The target is the acyl carrier protein AcpXL from Alphaproteobacteria.

Target sequence: MTNTFDKVADIIAETSEIERDTITPESHTIDDLGIDSLDFLDIVFAIDKEFGIKIPLEKWTQEVNDGKATTEEYFVMKNLCAKIDELVAAKAR

Starting nanobody, numbered sequentially along the chain: QVQLQESGGGLVQAGGSLRLSCAASGRGVRGMVLGWYRQAPGKEREFVATINYIGLINYADSVKGRFTISRDNAKNTVYLQMNSLKPEDTAVYYCAAYDPSRRGGSPENVDGVDYWGQGTQVTVSS

Folding the sequences together gives this model.
């Protein structure tokens, strides 16, 4: 959690104009931080490379749009990091 | 600068369907939130639906379940499929674009829209 959070927050700050110290576990990456969707794609690509995973962004957005999930479940920092950890663990099996 | 061109408006009977299209072009348009707003006679312009480049969607409560927004990123075109139309849906429908990084992601704030199309009339007869 803490190590994943720090890596993801660093990627966000490096890829966008958002200051590192404004990013908290409770930050909504889209609604609170205001990351535009092209920067968000670059962030996801950098996360995939850093962790050796493939974030299923299309599936996540479809689930939110279909009412099967909330945006918080995927796009709030602490939850995003938990999903990343799950993907890393699944890949290691 | 961004240019937005709507099409697909017209007259339709209540219960009918109509599909609006908006072709978007210009620098920076891909990163913007695109969407539809409408203005009925004598009313303020109001939010209908928005979609961003990664496909996250917002709908006004009054249209949920009846309207579907979609976006073709290759064509920079946004669509509004309007089903189960009611006379109260009668309005001029405007394509809109805004940059969420400058003003946040609140679609209901009409003043936050950066660019407007010319509008297309939708008339629903009873």
């Amino acid at each position: 959690m803490t190590n994943t959070f720090d890596k993801v927050a660093d990627i966000i700050a490096e890829t966008s104009e958002i200051e590192r110290d404004t990013i908290t576990p409770e930050s909504h990456t889209i609604d609170d931080l205001g990351i535009d969707s092209l920067d968000f794609l670059d962030i996801v690509f950098a996360i995939d490379k850093e962790f050796g995973i493939k974030i299923p962004l299309e599936k996540w957005t479809q689930e939110v749009n279909d009412g099967k999930a909330t945006t918080e479940e995927y796009f709030v920092m602490k939850n995003l990091c938990a999903k990343i950890d799950e993907l890393v663990a699944a890949k290691a099996r | 600068q961004v240019q937005l061109q709507e099409s697909g408006g017209g007259l339709v009977q209540a219960g009918g369907s109509l599909r609006l299209s908006c072709a978007a072009s210009g620098r920076g348009v891909r990163g913007m939130v695109l969407g539809w707003y409408r203005q009925a006679p004598g009313k303020e312009r109001e939010f209908v639906a928005t979609i961003n480049y990664i496909g996250l969607i917002n709908y006004a409560d009054s249209v949920k379940g009846r309207f579907t927004i979609s976006r073709d990123n290759a064509k920079n075109t946004v669509y509004l499929q309007m089903n189960s139309l009611k006379p109260e849906d009668t309005a001029v429908y405007y394509c809109a674009a805004y940059d969420p990084s400058r003003r946040g992601g609140s679609p209901e704030n009409v003043d936050g829209v950066d660019y407007w199309g010319q509008g297309t009339q939708v008339t629903v007869s009873s």

All structures and binding outcomes here are computed predictions, not measurements.

## Variant 1: Y53K + I57V

The Y53K + I57V variant's predicted grip on the target is looser than the starting design's. In the binder's CDR2 loop, Tyr53 originally covers target Leu38 and Leu41, while Ile57 rests against target Asn65. The variant has no reliable bound structure. A charged lysine beside two leucines is a plausible cause, though the shorter valine may contribute.

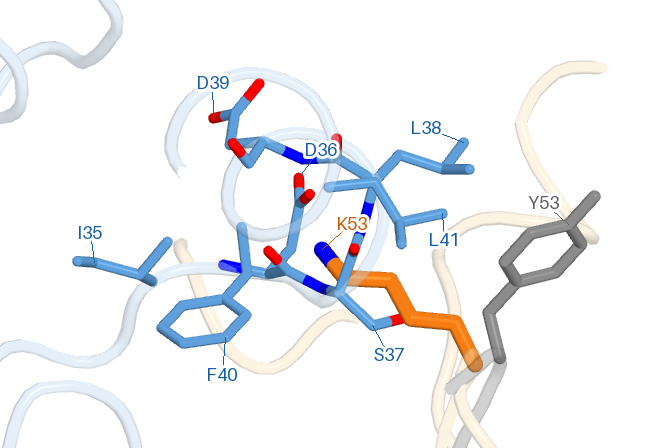
Y53K, laid onto the earlier pose near target Ser37, Leu38 and Leu41, with the old side chain gray, the new one orange and target residues blue. Each close-up shows one of several predicted models, with close polar atoms joined by dashes; a bond that most other predictions lack is treated as absent in the text.

## Variant 2: G55Q + P100S

Predicted affinity after G55Q + P100S improves, making this the best design so far. Binder Gln55 keeps the backbone hydrogen bond that glycine makes to target Asn65. In CDR3, Pro100 leans on target Asp36, whereas serine only grazes Gly34, Ile35 and Asp36. These contacts don't explain the gain. Both substitutions carry forward.

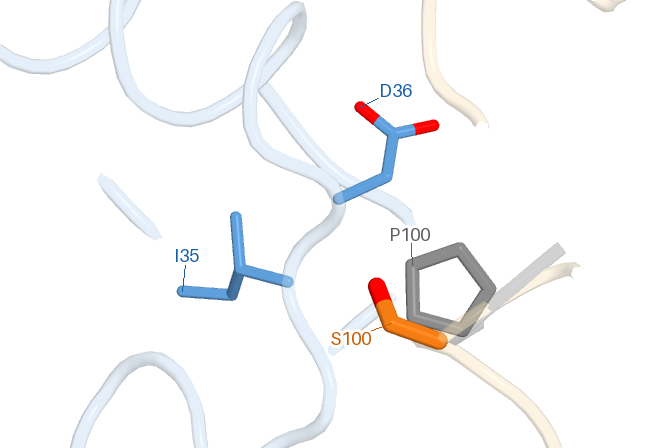
P100S beside target Ile35 and Asp36.

## Variant 3: I54N + Q55G

The I54N + Q55G variant is expected to bind less tightly than the best design so far. Binder Ile54 nestles against target Ser37, Phe40 and Leu57. Asparagine instead hydrogen-bonds to the Ser37 backbone and touches Leu41, probably a poor exchange for that hydrophobic packing. Binder Gly55 retains the bond to target Asn65.

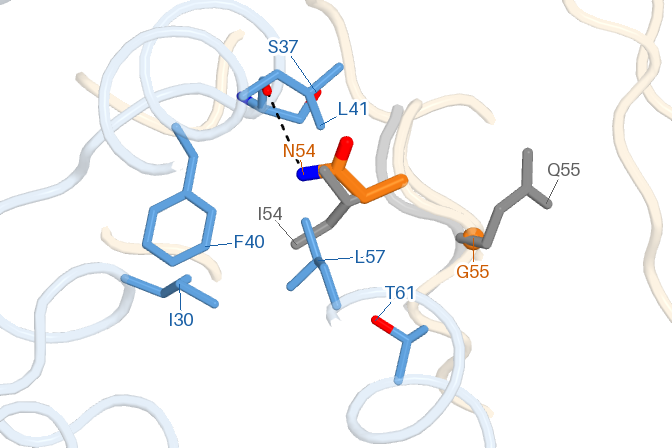
I54N + Q55G with target Ser37, Phe40, Leu41 and Leu57.

## Variant 4: N52P + V113I

The computed verdict on N52P + V113I is much weaker binding. Beforehand, binder Asn52 sits against target Ser37, and Val113 in CDR3 has no lasting target contact. Afterward, no convincing complex emerges. Proline may distort the CDR2 backbone, although its effect isn't separated from the isoleucine's.

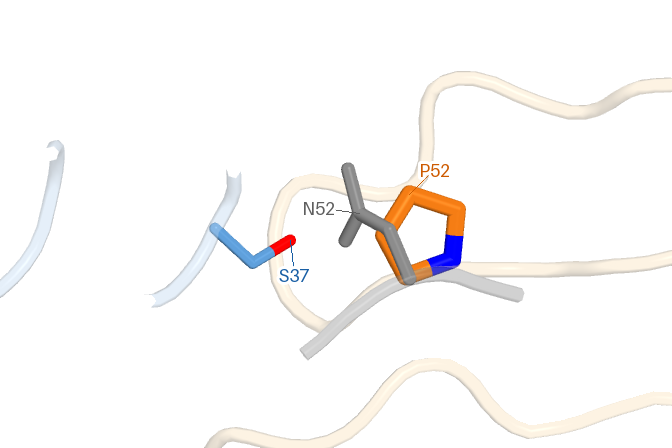
N52P next to target Ser37.

## Variant 5: I54E + S100G

Modeled here is I54E + S100G, which appears to impair binding severely. The nanobody no longer finds a dependable placement. Glutamate brings a negative charge to where binder Ile54 meets target Phe40 and Leu57, and burying it is likely costly. Glycine replaces the lightly engaged binder Ser100 and may loosen CDR3.

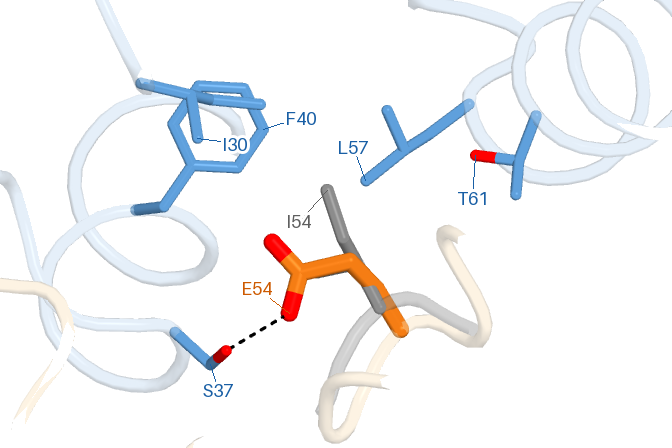
I54E near target Ser37, Phe40 and Leu57.

## Variant 6: I54H + I57S

With I54H + I57S, the predicted grip is far looser. The binder gives up two isoleucines, one against target Ser37, Phe40 and Leu57, the other against Asn65. The new arrangement is too uncertain to read, but histidine's polar ring may fit the hydrophobic patch poorly, and serine offers little surface for packing.

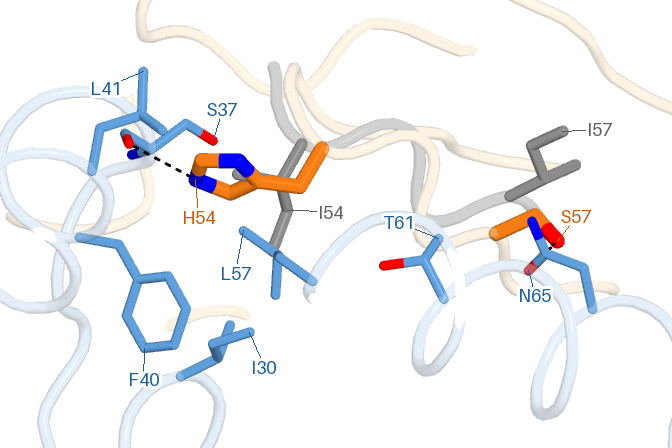
I54H + I57S with target Phe40, Leu57 and Asn65.

## Variant 7: Y53L + Q55G

Computed affinity after Y53L + Q55G is reduced. Binder Leu53 still touches target Ser37, Leu38 and Leu41, but the backbone hydrogen bond to Ser37 disappears. Binder Asn52 and Ile54 also lose contact with that serine, suggesting a shift in CDR2. Gly55 keeps its bond to target Asn65, and binder Ser101 gains contact with target Asp36, without rescuing the variant.

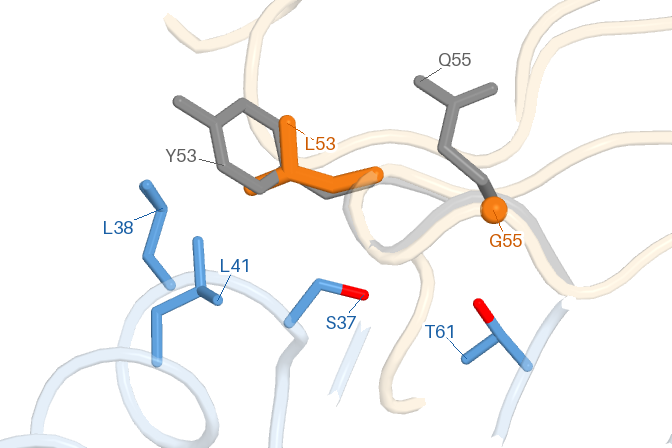
Y53L + Q55G with target Ser37, Leu38, Leu41 and Thr61.

## Variant 8: L56T + S101T

The L56T + S101T variant is predicted to bind much less tightly than the best design so far. Binder Leu56 lies against target Thr61, Val64 and Phe75, a largely nonpolar surface that the shorter, more polar threonine probably covers badly. Binder Ser101 only brushes target Gly34 beforehand. With no trustworthy structure for the variant, blaming position 56 remains an inference.

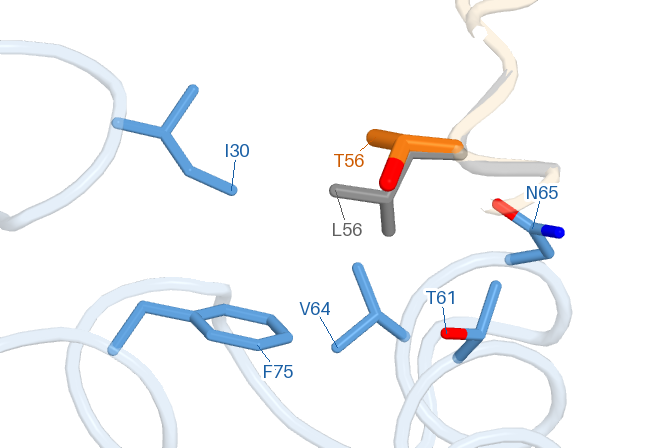
L56T, laid onto the earlier pose near target Thr61, Val64 and Phe75.

## Variant 9: Y53I + S100Y

For Y53I + S100Y, the modeled verdict is far worse binding. Binder Ile53 touches only target Ser37, losing the hydrogen bond and both leucine contacts, perhaps because it lacks tyrosine's reach. Binder Asn52 and Ile54 come away from Ser37 too. Tyr100 finds no stable partner where serine skims target Gly34, Ile35 and Asp36.

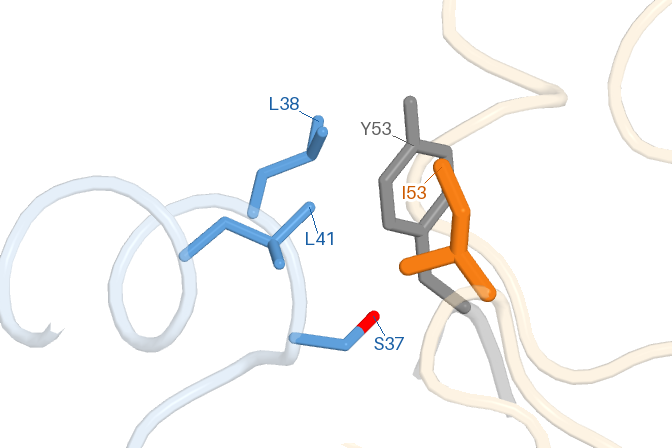
Y53I beside target Ser37, Leu38 and Leu41.

## Variant 10: I57L + S101P

This model carries I57L + S101P and appears to bind more weakly. Binder Leu57 preserves both the backbone hydrogen bond and the packing with target Asn65. Binder Pro101 grazes target Ile30 and Asp31 as well as the Gly34 that serine reaches. The contacts offer no clear explanation, though proline might constrain CDR3 unfavorably.

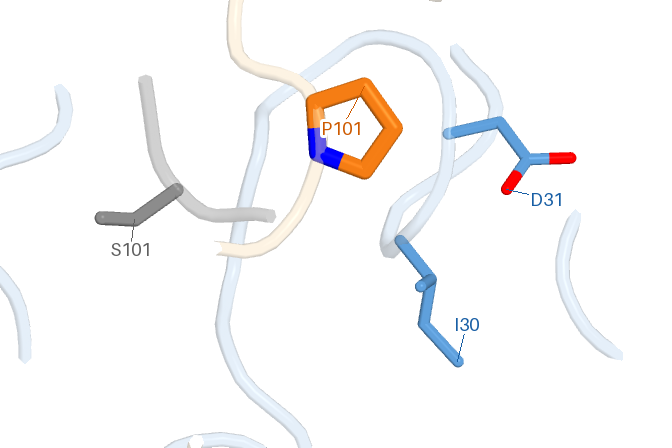
S101P near target Ile30 and Asp31, with the old binder laid onto the new pose.

## Variant 11: Y53L + Q55R

The Y53L + Q55R variant's computed hold on the target is looser. Binder Arg55 maintains the backbone bond to target Asn65. Leu53 again keeps its packing but loses the hydrogen bond to target Ser37, and binder Asn52 and Ile54 again lose that serine. Seeing this with two different residues at position 55 points toward Y53L as the cause.

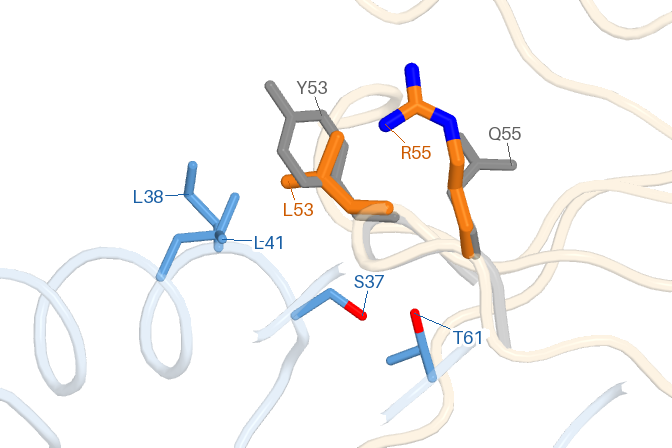
Y53L + Q55R with target Ser37, Leu38, Leu41 and Thr61.

## Variant 12: N52S + G104R

Predicted affinity after N52S + G104R is about unchanged, and neither substitution is kept. The smaller binder Ser52 has only a faint contact with target Ser37, where asparagine packs. In CDR3, Arg104 brushes target Asp32 in addition to Asp31, but forms no salt bridge. The two effects may be small, or may cancel.

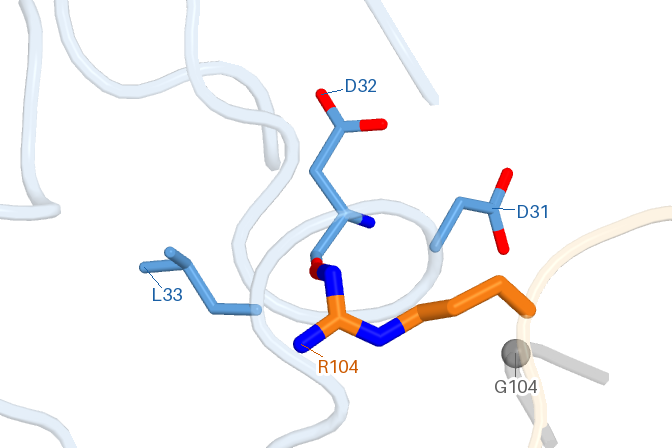
G104R near target Asp31 and Asp32.

## Variant 13: I54V + L56W

The I54V + L56W variant is expected to bind far less tightly than the best design so far. Its position on the target is unresolved. Valine shortens the binder side chain facing target Phe40 and Leu57, while tryptophan may crowd target Thr61, Val64 and Phe75. Both are hydrophobic, so size and shape seem to matter as well.

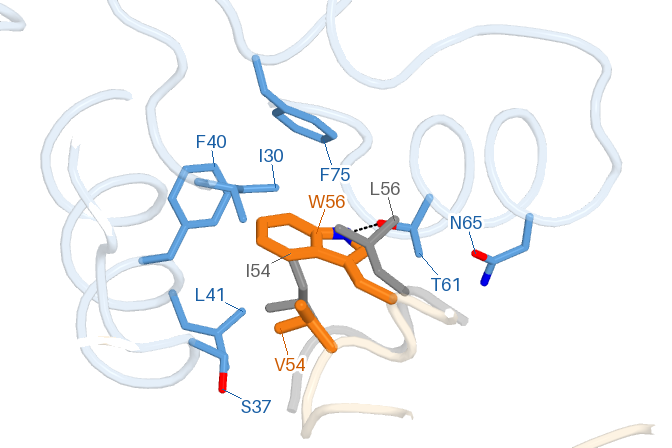
I54V + L56W with target Phe40, Thr61 and Phe75.

## Variant 14: Q55G + Y98F

The predicted verdict on Q55G + Y98F is weaker binding. Binder position 55 keeps its backbone bond to target Asn65, and CDR3 position 98 has no persistent target contact with either ring. The contacts leave the loss unexplained. Glycine's flexibility or the missing tyrosine hydroxyl could affect loop shape.

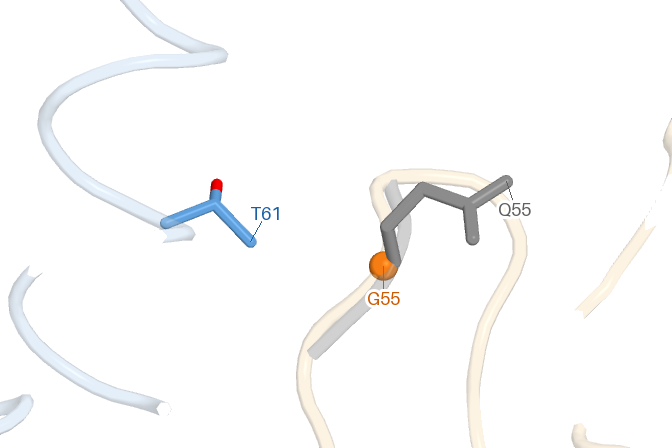
Q55G near target Thr61.

## Variant 15: R103N + G105Y

Modeling R103N + G105Y suggests enhanced binding, and both substitutions join the best design so far. Neither CDR3 position holds a consistent target contact before or after. Binder Asp99 even moves close to target Asp36, pairing like charges. Direct contacts therefore don't account for the gain, which might come from a change in the loop's preferred shape.

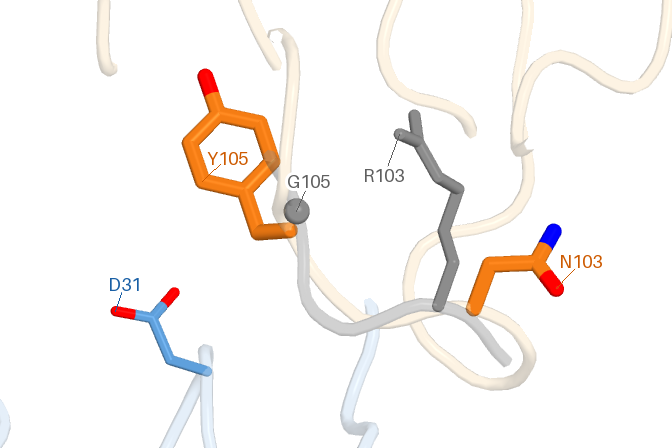
R103N + G105Y with target Asp31.

## Variant 16: Q55G + Y98F

On the updated design, Q55G + Y98F gives a far looser predicted grip. Once more, binder Gly55 preserves the bond to target Asn65, and Phe98, like tyrosine, makes no lasting contact. The pair costs more in this background, for reasons the contacts don't reveal.

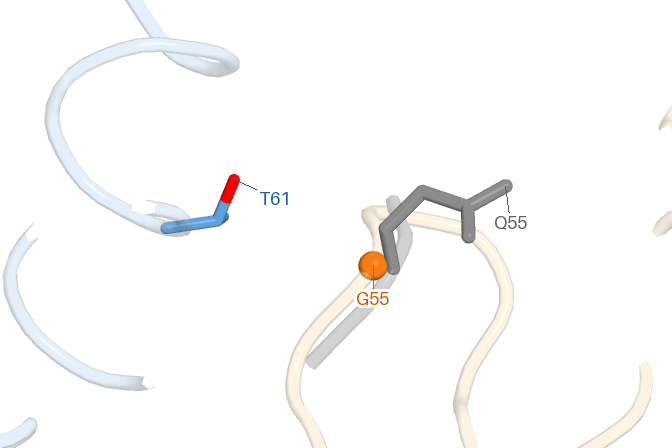
Q55G in the updated design, near target Thr61.

## Variant 17: I57Q + S101R

Modeled affinity after I57Q + S101R improves, giving a new best design so far. Binder Ser101 by now rests on target Asp36. Arginine extends across Gly34, Ile35 and Asp36 and forms a salt bridge with the aspartate. Binder Gln57 retains the backbone bond and packing with target Asn65. Charge pairing with this acidic loop is the likeliest explanation, though the substitutions arrive together and both are kept.

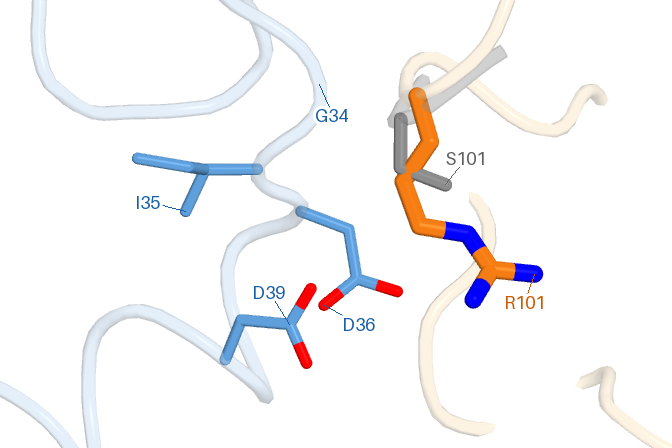
S101R with target Gly34, Ile35, Asp36 and Asp39.

## Variant 18: S100R + G104Y

The S100R + G104Y variant is predicted to bind less tightly than the best design so far. Binder Ser100 now hydrogen-bonds to target Asp31. Arginine bonds to that residue's backbone, adds a salt bridge with it and touches Asp36. Binder Tyr104 presses on Asp31, which glycine only skims, and Ile54 gains target Phe40. However, binder Asn52 loses its own hydrogen bond to Asp31, so the larger side chains may disrupt a better arrangement.

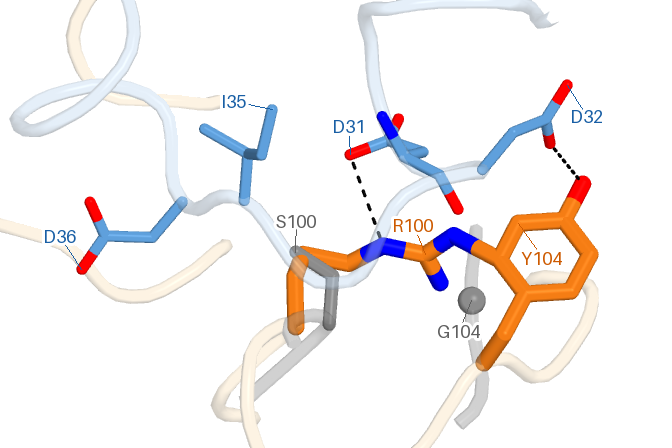
S100R + G104Y with target Asp31, Asp32 and Asp36.

## Variant 19: Y53L + S100L

For Y53L + S100L, the computed verdict is worse binding. Binder Leu53 again packs without the backbone bond to target Ser37, and Ile54 trades contact with that serine for target Phe40. Binder Leu100 touches target Asp31 and Asp36 but cannot supply serine's side-chain hydrogen bond. Either lost bond could contribute.

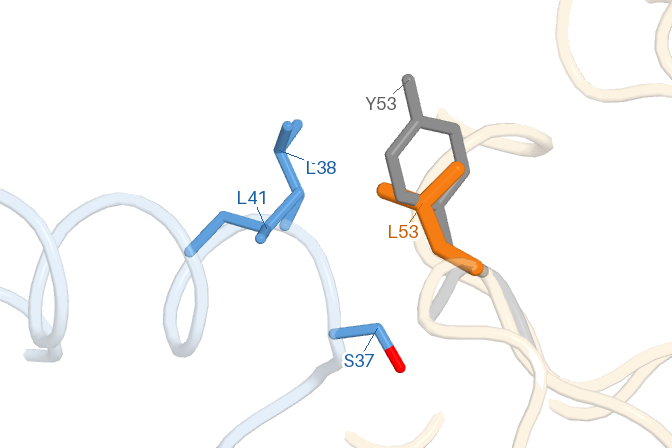
Y53L beside target Ser37, Leu38 and Leu41.

## The final design

The best design overall is variant 17, carrying G55Q + I57Q + P100S + S101R + R103N + G105Y. It is predicted to bind far better than the starting nanobody, and its interface is modeled with confidence.

Final sequence: QVQLQESGGGLVQAGGSLRLSCAASGRGVRGMVLGWYRQAPGKEREFVATINYIQLQNYADSVKGRFTISRDNAKNTVYLQMNSLKPEDTAVYYCAAYDSRRNGYSPENVDGVDYWGQGTQVTVSS

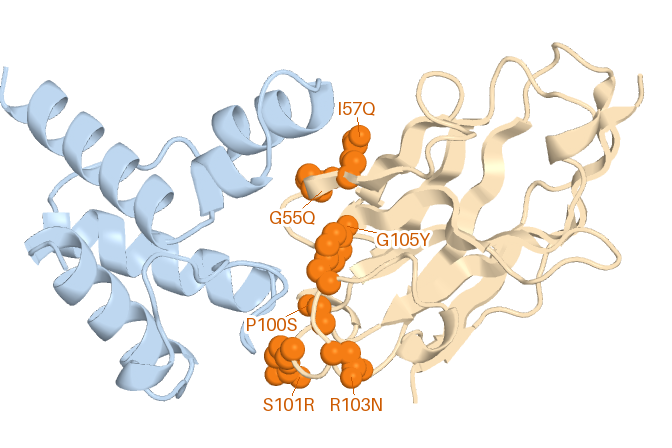
The final complex, with the target pale blue, the binder pale orange and side chains that differ from the start as orange spheres.

## What AcpXL wants from a binder

The predictions favor closely fitted hydrophobic side chains in CDR2 against the target's helices. Binder Tyr53 covers target Leu38 and Leu41 and makes a backbone hydrogen bond to Ser37. Binder Ile54 meets target Ser37, Leu41 and Leu57, while binder Leu56 meets target Thr61, Val64 and Phe75. Every variant that alters one of these three fares worse, although each carries two substitutions.

Binder positions 55 and 57 hold target Asn65 through backbone hydrogen bonds, and both end up as glutamine. Variants that restore Gly55 keep the bond yet consistently lose predicted affinity.

At the target's acidic loop, the predictions favor well-placed polar groups. Binder Arg101 pairs with target Asp36, while binder Asn52 and the small Ser100 hydrogen-bond to target Asp31. In the final design, binder Tyr105 also rests on Asp31 and bonds to it backbone to backbone. Positive charge alone seems insufficient, since variants with arginine at 100 or 104 bring no gain.

The models argue against charged, polar or resized replacements for the binder's hydrophobic trio, proline at 52 or 101, and bulky residues at 100. They favor keeping the CDR2 fit intact while CDR3 adds complementary contacts beside it.